Replacements in a minibinder against a DUF4019 domain-containing protein

A phenylalanine near the C-terminus stands out at this site on the DUF4019 domain-containing protein of Vibrio jasicida. It lies on a strand flanked by a hydrophobic helical surface and a proline-rich loop. All structures and outcomes here were computed, so binding was predicted and never tested in an assay.

Target sequence: MFRKLLILMMLWPFSVLASSGSSTQSALDWLKLVDDSQYQQSWIESSSLFQEQVSEQTWLGAMNSIRAPLAKVNSRKKISEEEMQSPPNVPAGEYVVFQFKTSFANKDDAIETVTVVKQDMQWRVVGYFIK

Starting binder, 83 residues: EALKGYTIKYNEENGLAVGPFIIPLKKGDKYYSLLLVIFADGIAKILSSKEVTEEEAKEIEKFSKLIFELFSEEEIEKILEKL

A model of the two together, with the target as the first chain:
Amino acid sequence: MFRKLLILMMLWPFSVLASSGSSTQSALDWLKLVDDSQYQQSWIESSSLFQEQVSEQTWLGAMNSIRAPLAKVNSRKKISEEEMQSPPNVPAGEYVVFQFKTSFANKDDAIETVTVVKQDMQWRVVGYFIK
Amino acid sequence: EALKGYTIKYNEENGLAVGPFIIPLKKGDKYYSLLLVIFADGIAKILSSKEVTEEEAKEIEKFSKLIFELFSEEEIEKILEKL
């Protein structure tokens, strides 16, 4: 006697895997590299637009001067997500701008803005801003 | 074109950014998308400008709100004079 209902339940995980959460997780994964002071790797995993305009050396210097002094992250919460298809004056593609409310050990109530672009089915960082 | 390579300063007290960003500008009845590279040392460099529609400028504004706060009105006016 049947387990057809179990087969239908197994199909649901496949639908969840196809969900649109991957851009947020990509931004958070990249931020984890930054938080762990893996600045070289965070540059390697950034977009071609970023790498063309900001050298690895410039990025490492910037992160050591602006991010490292803020120390560890105590909390981070996504507060906005804005999508834009092929904005003018940049390479064509899908862009998402995230804002996070972040508390660092040495800075409360910061706003981190992370912009990503989809390149070859992967989300890569285009820009990073801390207020 | 006249703006390519133009450097401007921003007030680091308003925030720190690294990388390329776009911002919308209005001059008279025309709207522009300005592509900048921002560096953590208070310097930004203009890479290009492109005339856009009002609708496109409104879309860009959604993504550039806090970036505008880096620049003074004087610095924006200098850019507008060159467009």

The binder's second strand paired with the target's Y128 and I130 through backbone hydrogen bonds, and several binder side chains gathered around the phenylalanine, F129. Each trial altered the best design so far, the incumbent, and was compared with it.

Trial 1. V18W+P20Y+L34H ranked far worse and yielded no reliable model of the complex. Binder V18 had nestled against target F50, V54 and W59, and P20 against target L49, F50 and V126, while L34 only grazed target N89. The two large aromatics may have crowded the helical surface, but the three replacements could not be judged separately.

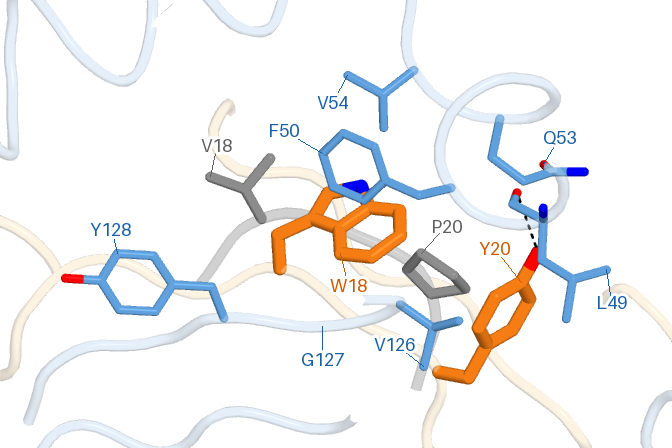
V18W and P20Y near target L49, F50, V54 and Y128, with old side chains gray, new ones orange and target residues blue. Throughout, dashed lines are the polar contacts of just the one model drawn; the text counts only contacts that most of the models share.

Trial 2. K50N, in the binder's fifth strand, was expected to hurt. Lysine had rested on target N89, and asparagine touched both P88 and N89. Binder S33 lost its hydrogen bond to the target's P88 backbone but gained one to N89, and binder E59 and I60 lost their packing. These mixed changes gave no clear cause.

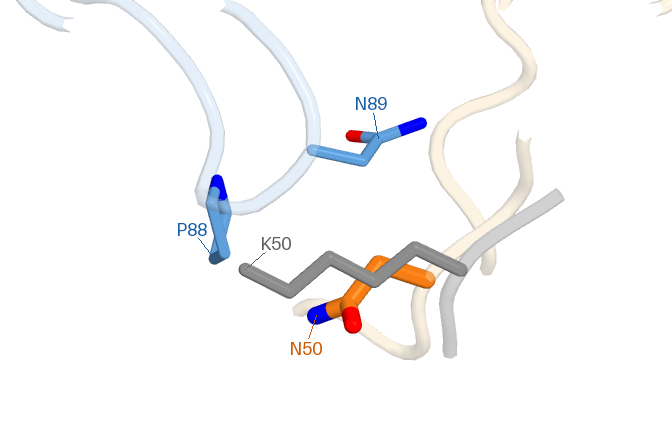
K50N beside target P88 and N89.

Trial 3. F63L, in the binder's first helix, left the ranking about the same and was not kept. Phenylalanine had covered target E82, E83, M84 and V97, whereas leucine met M84, P87 and V97. The aromatic ring therefore appeared dispensable.

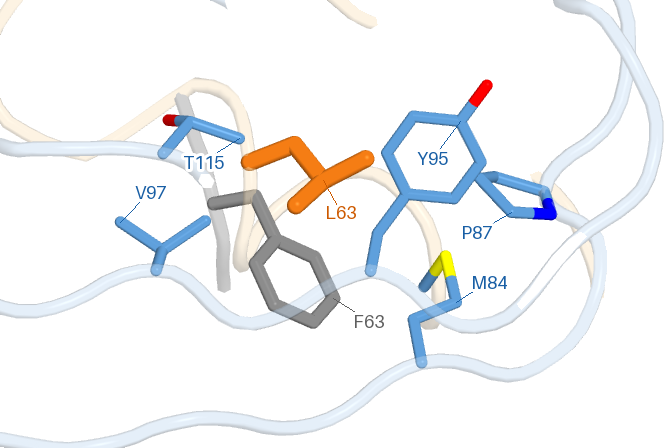
F63L near target M84, P87 and V97, with the old binder superimposed on the new pose.

Trial 4. A17I+S33E+K50R was computed to be strongly unfavorable, and the binder could not be placed with confidence. Binder A17 had touched target F129, S33 had hydrogen-bonded to the target loop at P88 and N89, and K50 had leaned on N89. Every new side chain was larger, so crowding was plausible, though its source was unresolved.

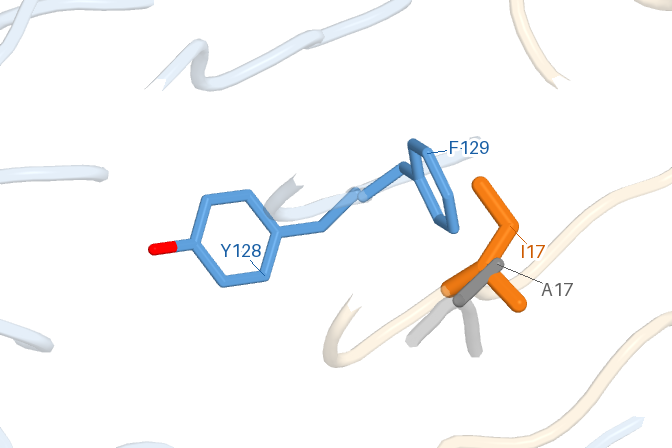
A17I beside target Y128 and F129.

Trial 5. I67L made no appreciable difference, and the incumbent stayed. Both isomers packed from the binder's first helix onto target F129, suggesting that this hydrophobic contact tolerated either shape. Added packing between binder E69 and target K131 brought no evident benefit.

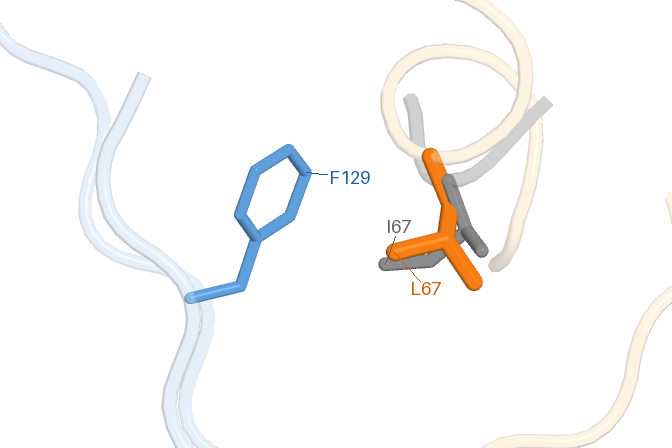
I67L beside target F129.

Trial 6. F63P ranked better and became the incumbent. Proline retained contact with target E82, M84 and V97 and gave up E83. Binder K62 formed a salt bridge with target E82, and binder I60 shifted from target P88 to M84. Since leucine had been neutral, simply removing the ring seemed insufficient. Proline restricts the backbone and may have adjusted the helix in a way that allowed the charge pair.

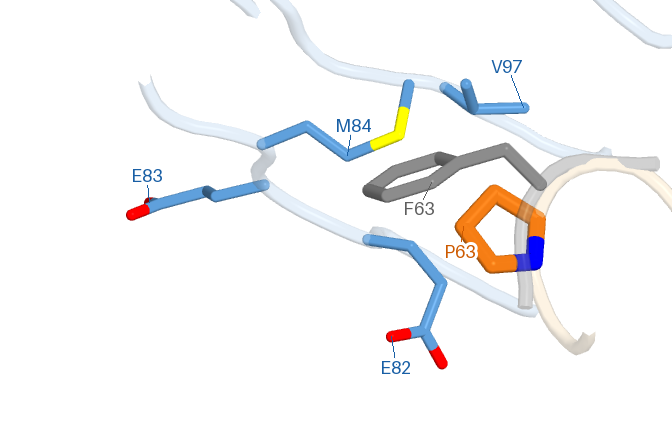
F63P among target E82, E83, M84 and V97.

Trial 7. S49T was computed to be roughly neutral and was set aside. Serine and threonine alike only brushed target N89 from the binder's fifth strand, so the extra methyl group probably had little to engage.

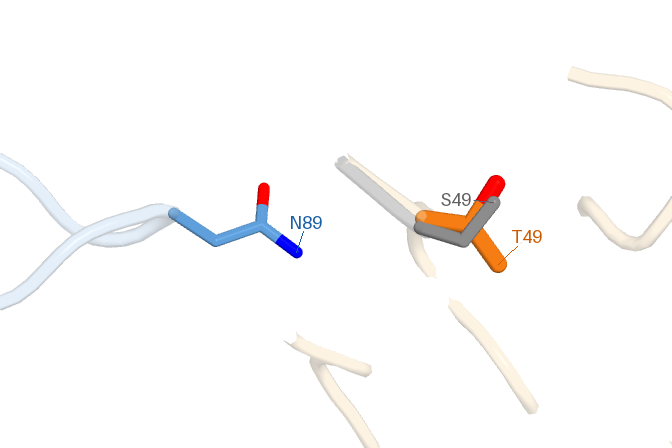
S49T near target N89.

Trial 8. E69F ranked far worse, with no dependable binding pose. Glutamate on the binder's first helix had formed a salt bridge with target K131, which phenylalanine cannot do. The lost charge or the added hydrophobic bulk could have been responsible.

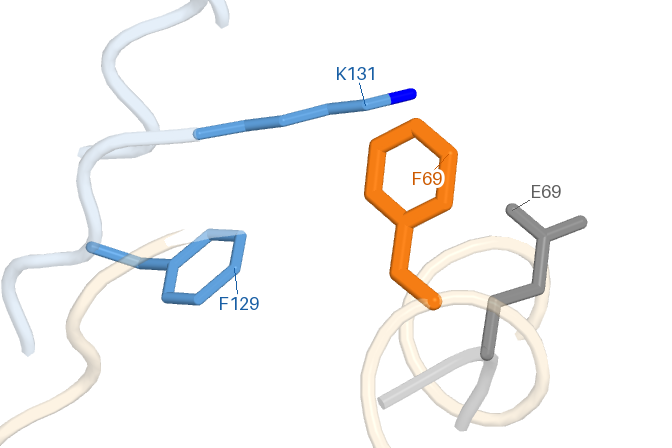
E69F near target F129 and K131.

Trial 9. S48D was computed to be unfavorable. Binder S48 had hydrogen-bonded to target N89 through both backbone and side chain, and aspartate kept only the side-chain bond. Binder S33 also lost its hold on target P88, and binder P63 left target E82. A larger, charged group may have disturbed the close fit of the fifth strand to the loop.

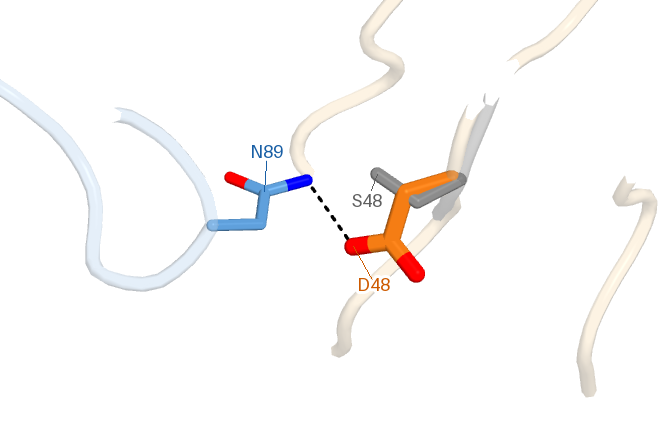
S48D beside target N89.

Trial 10. K50A was expected to help and was carried forward. Alanine still touched target N89, while binder F21 gained packing on target Y128 and F129, and binder I22 on target V90. Binder S33 lost its bond to target P88, as it had with K50N, so that loss did not explain the opposite outcomes. A minimal nonpolar side chain may have let the binder settle better than lysine or asparagine did.

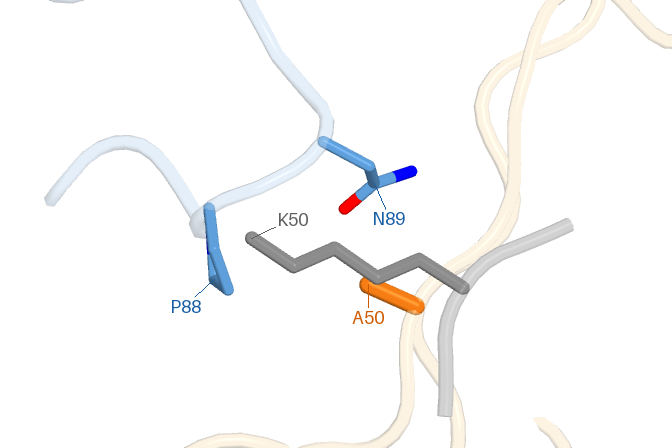
K50A beside target P88 and N89.

Trial 11. L16D+L35K+L66I ranked far below the incumbent and left the pose uncertain. Binder L16 had packed on target I66, binder L35 on target V90, and binder L66 on target I111 and F129. Placing charges at two hydrophobic contacts was a likely cost, although no replacement was tested alone.

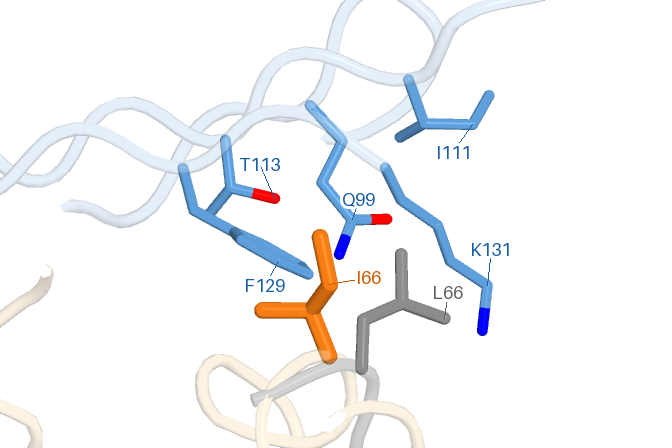
L66I near target I111, F129 and K131, with the variant superimposed on the earlier design's pose.

Trial 12. V18M+S33Q+A40I was expected to hurt severely, and no trustworthy complex emerged. Binder V18 had sat against target F50, V54 and W59, S33 against target P87 and N89, and A40 against target A62 and I66. All three grew, perhaps beyond the available space, but their effects were confounded.

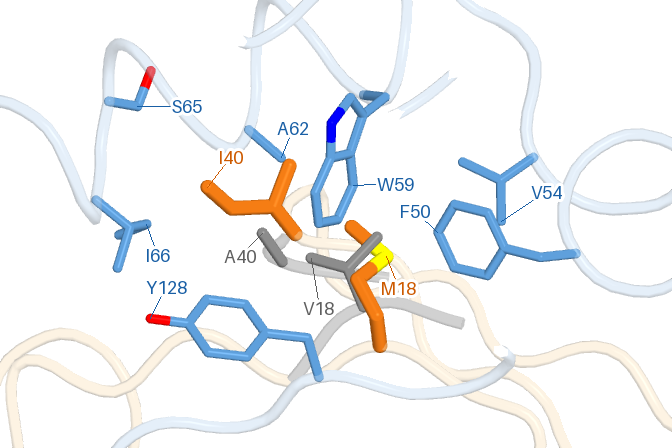
V18M and A40I near target F50, V54, W59, A62 and I66.

Trial 13. S33N ranked far worse and gave no credible pose. Serine in the binder's fourth strand had packed on target P87 and hydrogen-bonded to N89 through backbone and side chain. Asparagine can also form hydrogen bonds, so size or geometry was the likelier problem. Glutamate and glutamine here may likewise have contributed to the outcomes of trials 4 and 12.

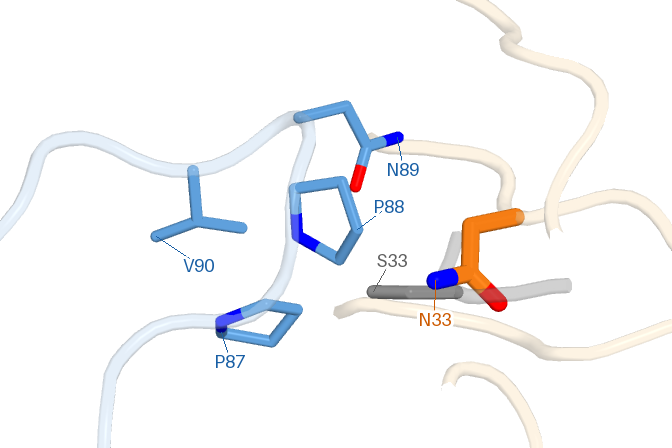
S33N beside target P87, P88, N89 and V90.

Trial 14. L34H, now alone, was computed to be strongly unfavorable, again without a reliable pose. Binder L34 had scarcely reached target N89, so the contacts did not explain this. A polar ring may have upset the binder's own packing. This replacement could have accounted for trial 1, leaving the effects of V18W and P20Y unknown.

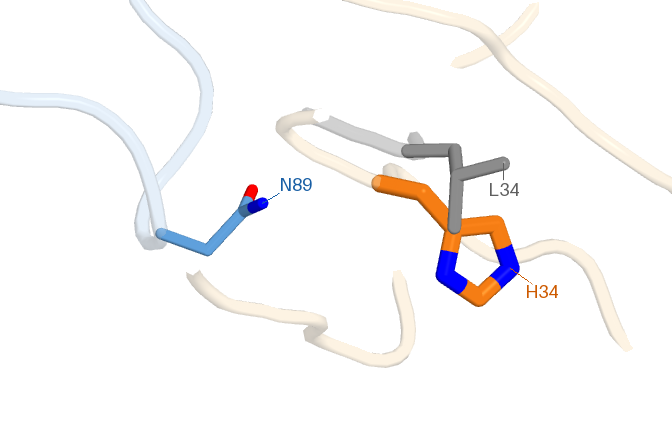
L34H near target N89.

Trial 15. G19L, in the loop after the binder's pairing strand, ranked far worse. Glycine had lain lightly against target F50, V54, V126 and G127, and leucine packed on F50, W59, G127 and Y128. However, binder A17 lost target F129, binder V18 lost target F50, and binder P20 lost target L49. The new side chain apparently acted as a wedge, gaining contacts at its neighbors' expense.

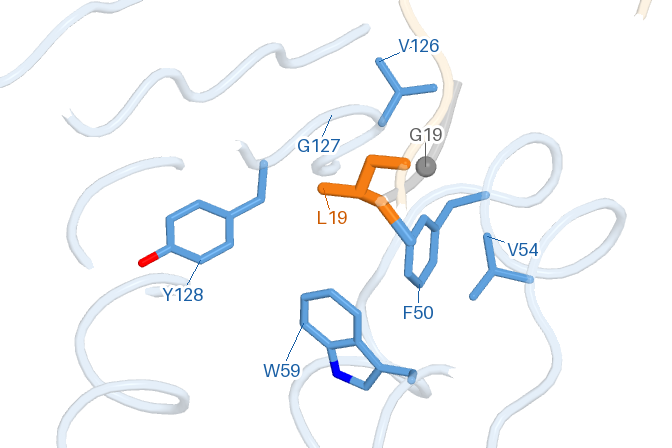
G19L among target F50, V54, W59, V126, G127 and Y128.

Trial 16. A2N+L16I+S49T ranked better, and all three replacements were kept. Binder position 2 had no persistent target contact before or after, and position 49 still only skimmed target N89. Binder I16, like leucine, packed on target I66 and kept the backbone bond to I130, while binder V52 lost target P88. Isoleucine's preference for strands may have helped, and S49T had earlier been neutral, but neither the contacts nor any single variant established the cause.

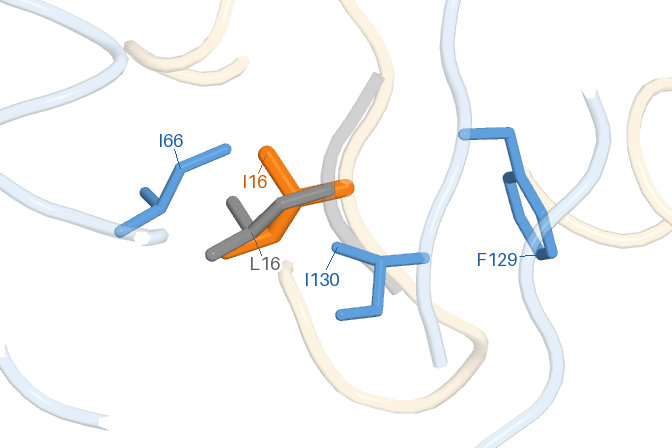
L16I beside target I66, F129 and I130.

The best design overall carried A2N+L16I+S49T+K50A+F63P. It ranked far better than the start, and its interface was predicted with confidence.

Final sequence: ENLKGYTIKYNEENGIAVGPFIIPLKKGDKYYSLLLVIFADGIAKILSTAEVTEEEAKEIEKPSKLIFELFSEEEIEKILEKL

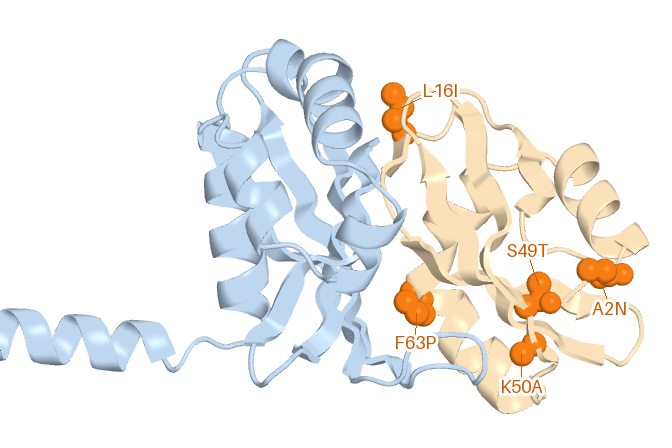
The final complex, with the target pale blue, the binder pale orange and side chains that differ from the start as orange spheres.

The predictions favored a binder that paired its backbone with target Y128 and I130 through hydrophobic residues at positions 18 and 16. Binder V18 and P20 covered the target's helical surface around F50, with glycine between them leaving room for a close approach. Target F129 was surrounded by nonpolar side chains from binder A17, F21, L66, I67 and L70, and leucine served about as well as isoleucine at 67.

Along the target's loop from P87 to V90, the predictions favored small residues: serines at binder positions 33 and 48 to hydrogen-bond with N89, and alanine at 50, supported by hydrophobic I22 and L35. Near target E82 and V97, they favored proline at binder position 63, accompanied by a salt bridge from K62.

The predictions argued against bulk at binder position 19, asparagine at 33 or 50, aspartate at 48, histidine at 34 and phenylalanine at 69. Charges at 16 and 35 and larger residues at 17, 18, 20 and 40 fared badly only in combinations, so they remained suspect rather than excluded.